User: My starting design is a nanobody against the NinG protein of Chryseobacterium. How does it sit?

Target: MITAELRSKYKGRSIESLIDTLQKLVNAKVRKRDSKDGYFICISCDEMKPVQQMNAGHYFAKEFYKSVRFDLDNMHGQCVRCNKYLSANLIPYRSNLLLKIGEHRLRQLEQKAALKNFKFSRDFLIEQIEKYKHEKY

Nanobody: EVQLVESGGGLVQPGGSLTLSCAASGSIFPINYMAWYRQAPGKKRELVAGINYAGSTYYMDSVKGRFTISRDNAKNSVYLQMNSLRAEDTAVYYCAAFNRYNIGDLPYWGQGTLVTVSS

Advisor: Structures and outcomes here are all computed predictions, with nothing measured in a lab. Numbering is sequential along each chain.

Binder Tyr33, Asn52 and Arg100 gather around target Asp46, while binder Tyr58 lies across target Met48, Lys49 and Pro50. Framework residues Tyr37 and Leu47 meet target Asp37 and Tyr39, respectively. CDR3 reaches both the target's Lys36 loop and the helix bearing Asn96, Leu99 and Lys100.

User: Choose a label for p.Tyr58Ile, replacing that CDR2 tyrosine on target Met48, Lys49 and Pro50: beneficial, detrimental or neutral.

Advisor: Detrimental, by prediction. No reliable pose emerges, but isoleucine plausibly covers less of that stretch than a flat ring.

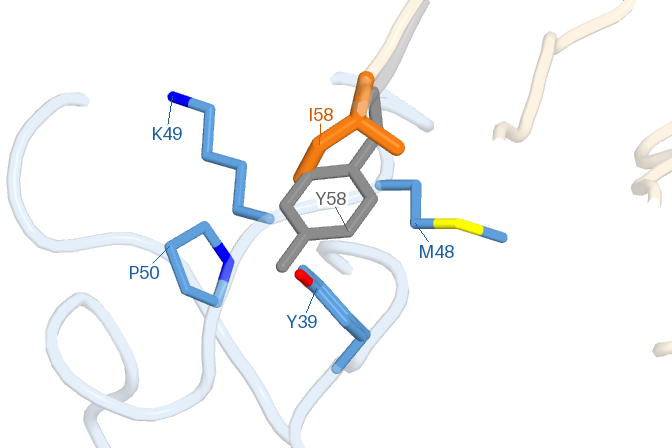
The p.Tyr58Ile swap, old side chain gray and new orange, with target Tyr39, Met48, Lys49 and Pro50 in blue. Dashes in these pictures mark polar contacts in a single prediction; the discussion ignores those that don't recur across predictions.

User: CDR3's Arg100 touches target Ile41, hydrogen-bonds to Cys42's backbone and salt-bridges Asp46. Is p.Arg100Trp likely to reinforce the interaction?

Advisor: No, it is predicted to undermine it severely. The pose is uncertain; tryptophan probably forfeits the polar contacts without compensation.

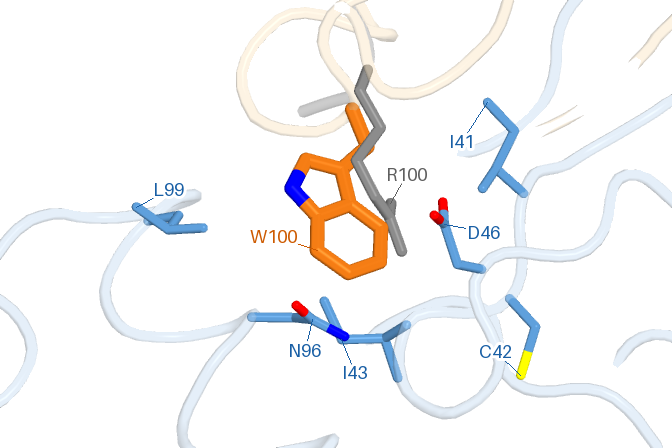
The p.Arg100Trp swap beside target Ile41, Cys42 and Asp46.

User: CDR2's Ile51 grazes target Met48. Should we expect improvement from p.Ile51Met?

Advisor: No, expect a decline. There is no dependable pose, and so faint a contact doesn't explain the loss.

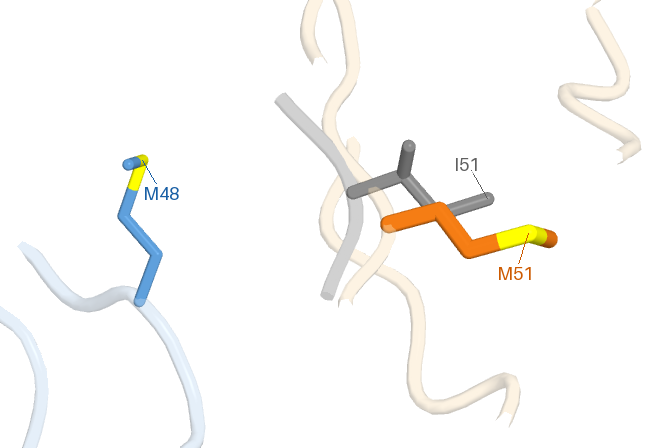
The p.Ile51Met swap beside target Met48.

User: Would p.Tyr58Val, at the contact with target Met48, Lys49 and Pro50, make binding worse or better?

Advisor: Far worse, as modelled. Its placement is unresolved, but valine may be too short to span the patch.

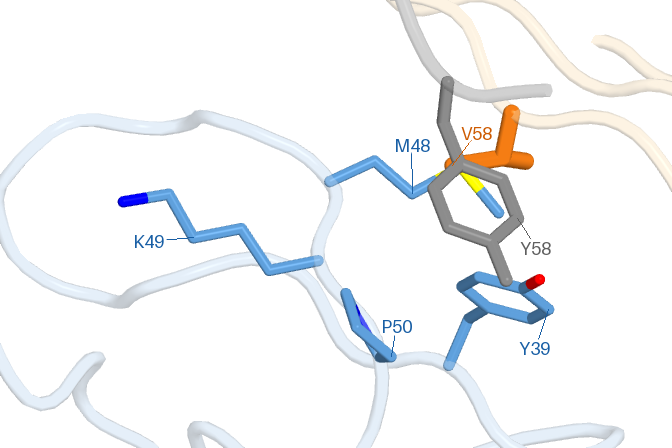
The p.Tyr58Val swap with target Met48, Lys49 and Pro50.

User: How would you label p.Arg100Phe, replacing the arginine paired with target Asp46?

Advisor: Strongly detrimental in the prediction, with no trustworthy pose. This ring, too, seems a poor substitute for the salt bridge.

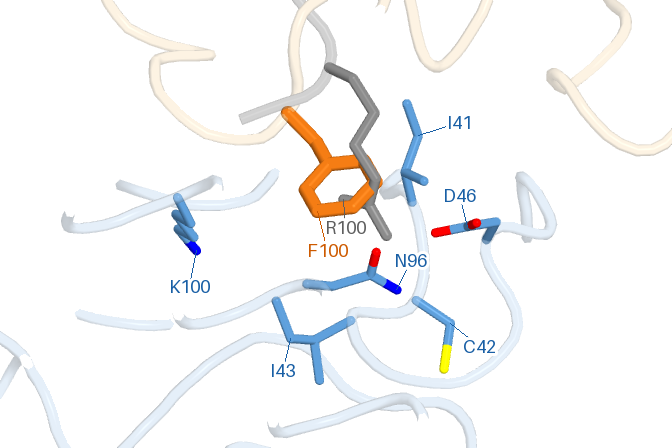
The p.Arg100Phe swap near target Ile41, Cys42 and Asp46.

User: Is p.Tyr58Ser likely to reinforce the interface where the ring meets target Met48, Lys49 and Pro50?

Advisor: No, it is predicted to weaken it greatly. The geometry is unclear, though a hydroxyl without the ring appears insufficient.

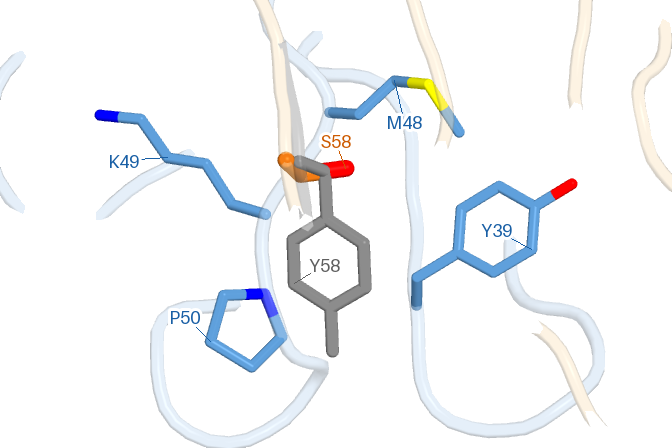
The p.Tyr58Ser variant laid onto the earlier pose, by target Met48, Lys49 and Pro50.

User: CDR2's Gly50 just brushes target Met48. If we introduce p.Gly50Glu, should the binder improve?

Advisor: No, expect a steep decline. No clear pose results; glutamate may force bulk and charge into a tight space.

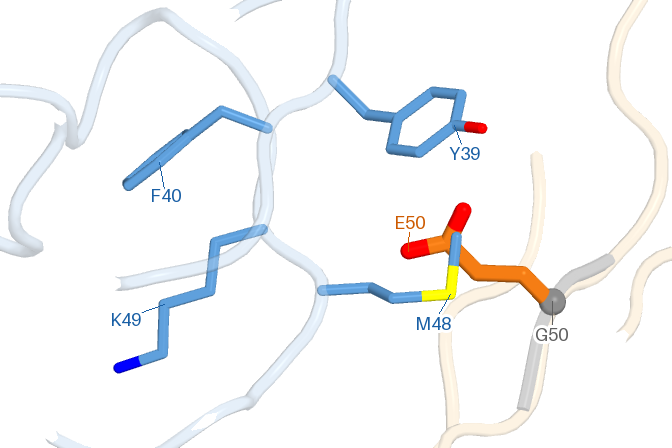
The p.Gly50Glu variant laid onto the earlier pose, by target Tyr39 and Met48.

User: Binder Tyr58 covers target Met48 through Pro50, binder Phe98 meets target Lys36, and binder Tyr101 contacts target Asn96, Leu99 and Lys100. Would p.Tyr58Glu + p.Phe98Glu + p.Tyr101Gly bind worse or better?

Advisor: Much worse, by prediction, and without a credible pose. Removing these rings probably strips away packing, though no single swap can be blamed.

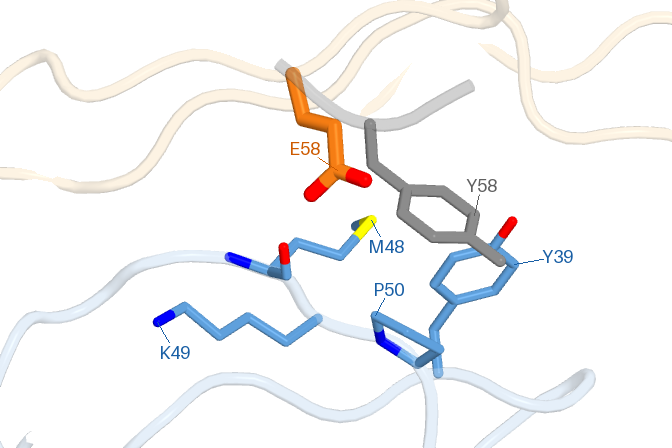
The p.Tyr58Glu swap with target Met48, Lys49 and Pro50.

User: Is p.Tyr58Met, again facing target Met48 through Pro50, beneficial, detrimental or neutral?

Advisor: Detrimental, as computed, with uncertain contacts. Like isoleucine, methionine costs less than valine or serine, suggesting that hydrophobic bulk partly replaces the ring.

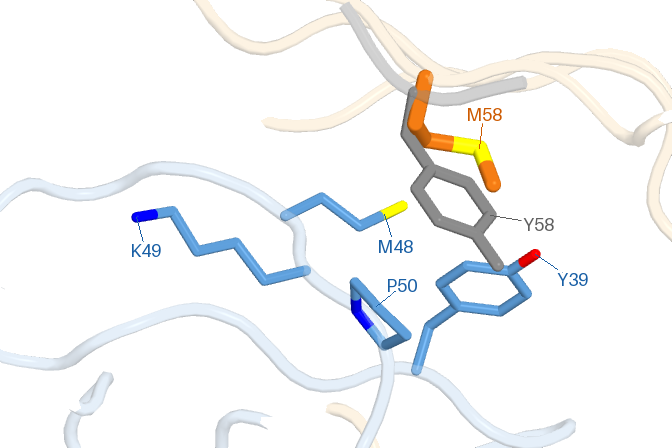
The p.Tyr58Met swap with target Met48, Lys49 and Pro50.

User: Is binding likely to be reinforced by p.Arg100Leu, where arginine contacts target Ile41, Cys42 and Asp46?

Advisor: No, it is predicted to suffer badly. The pose is unsettled; leucine apparently gains nothing here to offset the lost polar bonds.

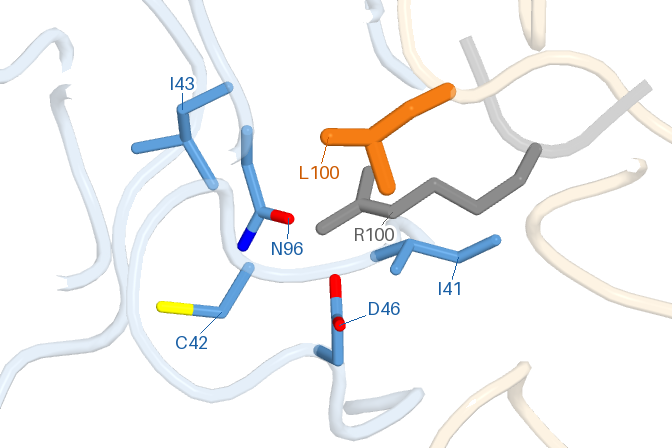
The p.Arg100Leu swap near target Ile41, Cys42 and Asp46.

User: CDR3's Gly104 skims target Arg33. Should we expect p.Gly104Pro to improve things?

Advisor: Yes, improvement is expected, and this becomes the working design. Pro104 only brushes target Lys36, and binder Ile103 loses its packing against target Asp34 and Lys36. Contacts don't explain the gain; proline may stiffen the loop.

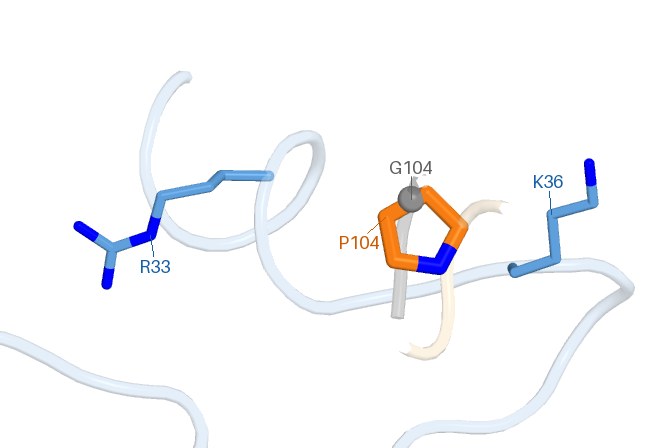
The p.Gly104Pro swap with target Arg33 and Lys36.

User: Now binder Ser56 touches target Glu47, binder Tyr58 covers target Tyr39 and Met48 through Pro50, and binder Tyr101 meets target Leu99 and Lys100. Would p.Ser56Tyr + p.Tyr58Phe + p.Tyr101Leu be worse or better?

Advisor: Predicted binding is far worse than the working design's, with no reliable pose. Crowding at 56, the missing hydroxyl at 58 or the lost ring at 101 could each contribute.

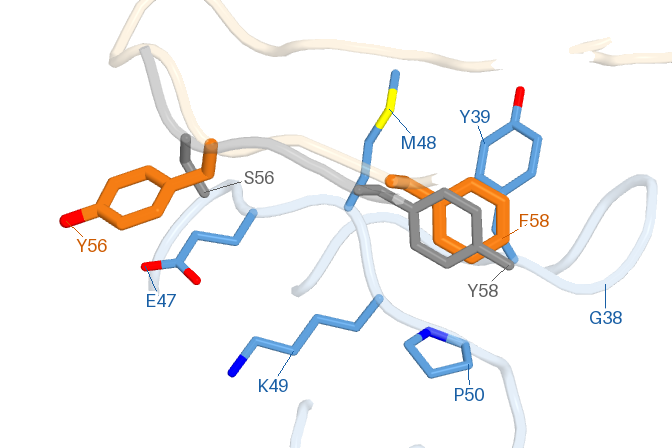
The p.Ser56Tyr + p.Tyr58Phe swaps near target Tyr39, Glu47 and Met48.

User: CDR3's Ile103 now has no steady target contact. Which label fits p.Ile103Phe?

Advisor: Beneficial, by prediction, so it joins the working design. Phe103 nestles against target Ser35, Lys36, Tyr39, Phe40 and Ile41, probably filling space that isoleucine leaves open. Binder Tyr37 gains a hydrogen bond to target Tyr39, and binder Phe98 and Arg100 reach target Ile41 and Ile43, respectively. Binder Tyr101 releases target Leu99 and Lys100.

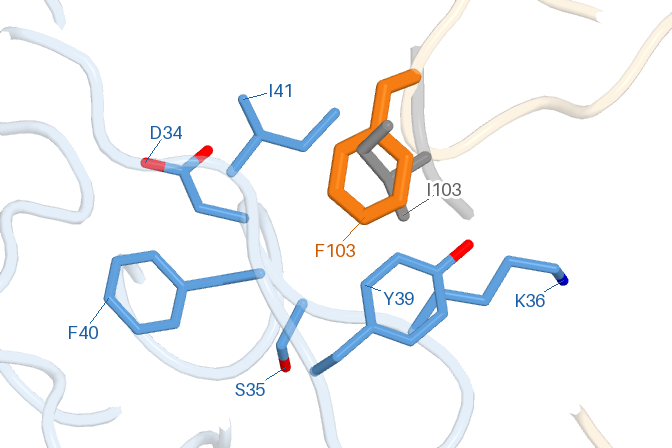
The p.Ile103Phe swap with target Ser35, Lys36, Tyr39, Phe40 and Ile41.

User: Binder Ser56 and Tyr58 keep their contacts, and binder Phe98 rests on target Ile41. Is p.Ser56His + p.Tyr58Thr + p.Phe98Asn likely to reinforce binding?

Advisor: No, a large loss is predicted. The arrangement is uncertain; lost aromatic packing is a plausible cause, but this trial cannot separate the swaps.

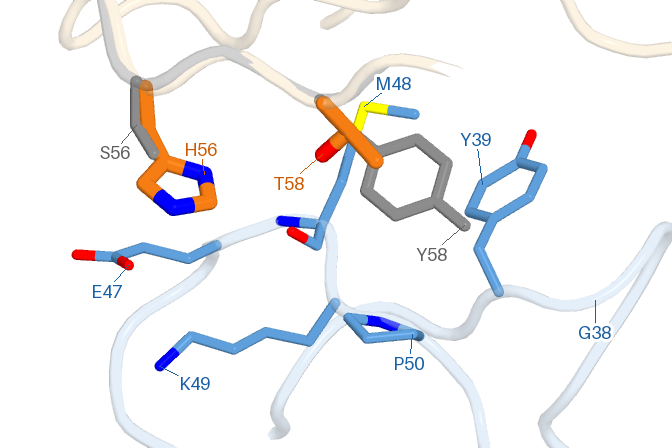
The p.Ser56His + p.Tyr58Thr swaps laid onto the earlier pose, near target Tyr39, Glu47 and Met48.

User: CDR3's Leu106 leans on target Lys36. Should the binder improve with p.Leu106Phe?

Advisor: No, expect a decline. Phe106 finds no lasting contact, and binder Tyr33 and Arg100 lose their hydrogen bonds to the backbones of target Asp46 and Cys42. Although binder Pro104 picks up target Ser35, the larger ring may shift the loop unfavorably.

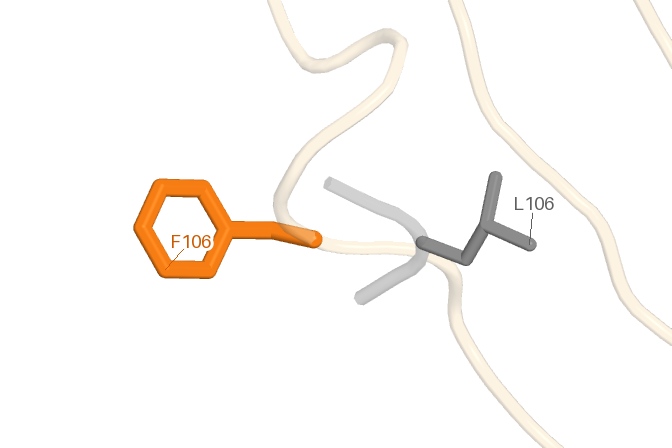
The p.Leu106Phe swap, with the old binder laid onto the new pose.

User: CDR2's Ala54 has no consistent target partner. Would p.Ala54Arg make binding worse or better?

Advisor: Neither, as modelled, so alanine stays. Arg54 merely grazes target Cys45 and Asp46, perhaps remaining mostly in solvent. Binder Tyr53 gains contact with target Asp46, and binder Arg100 with target Ile41, without evident benefit.

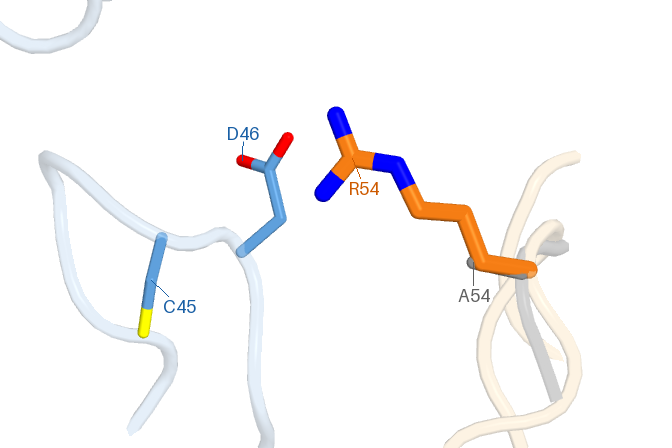
The p.Ala54Arg swap near target Cys45 and Asp46.

User: Binder Ser56 touches target Glu47, and binder Asp105 has no steady partner. Binder Arg100 bonds to target Cys42 and Asp46 and rests against Ile43 and Asn96. Is p.Ser56Ala + p.Arg100Ile + p.Asp105Asn beneficial, detrimental or neutral?

Advisor: Beneficial in the prediction, and all three are kept. Ala56 still touches target Glu47, Asn105 remains unengaged, and Ile100 settles against target Leu99 and Lys100. Binder Tyr101 regains target Lys100. Binder Tyr33 shifts its hydrogen bond from target Asp46's backbone to its side chain and leaves target Met48, which binder Leu47 now contacts.

Packing on the helix may offset the lost salt bridge. Yet leucine at 100 fares badly in the starting design, so side-chain shape, the companion swaps or the altered CDR3 could matter, and no swap earns sole credit.

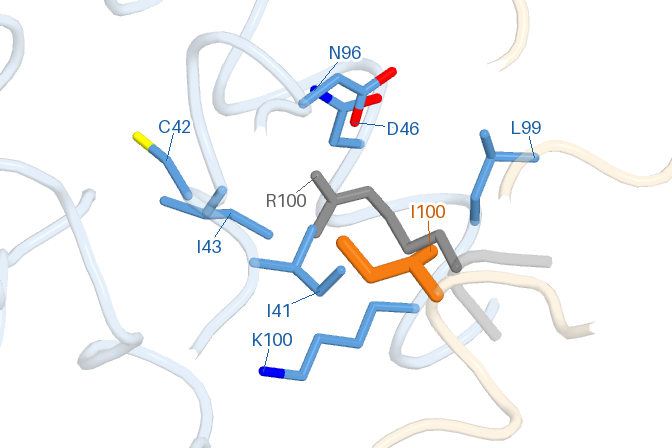
The p.Arg100Ile swap with target Asp46, Leu99 and Lys100.

User: Which design is best overall?

Advisor: The one carrying p.Ser56Ala + p.Arg100Ile + p.Ile103Phe + p.Gly104Pro + p.Asp105Asn. It has a confidently modelled interface and is predicted to be far better than the start.

Sequence: EVQLVESGGGLVQPGGSLTLSCAASGSIFPINYMAWYRQAPGKKRELVAGINYAGATYYMDSVKGRFTISRDNAKNSVYLQMNSLRAEDTAVYYCAAFNIYNFPNLPYWGQGTLVTVSS

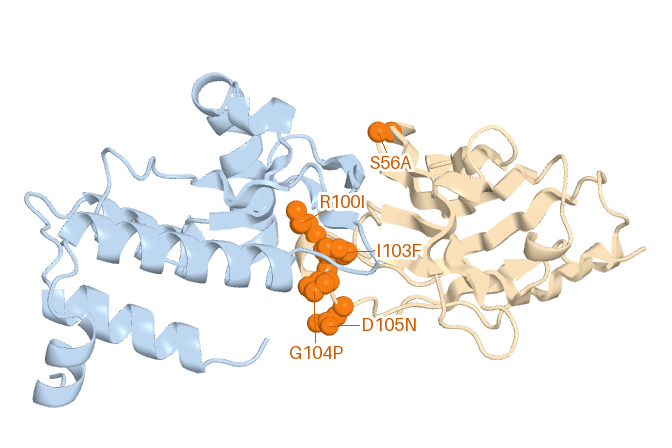
The whole final complex, target pale blue and binder pale orange, with changed side chains as orange spheres.

User: What does this target want from a binder?

Advisor: The predictions favor aromatic cover in two places: binder Tyr58 over target Tyr39 and Met48 through Pro50, and binder Phe103 against the target's Lys36 loop and Tyr39 through Ile41. They also favor proline at binder 104 and leucine over phenylalanine at 106.

The best model offers hydrogen-bonding side chains to the target's acids, with binder Asn32, Tyr33 and Asn52 around target Asp46 and binder Tyr37 at target Asp37. Binder Phe98 adds packing on target Ile41, and binder Ile100 and Tyr101 on the helix.

On the binder, the predictions argue against nonaromatic residues at 58, glutamate at 50, methionine at 51 and changing several interface aromatics together. At 100, tryptophan, phenylalanine and leucine are disfavored as lone replacements for arginine, while isoleucine is supported only alongside the other retained swaps.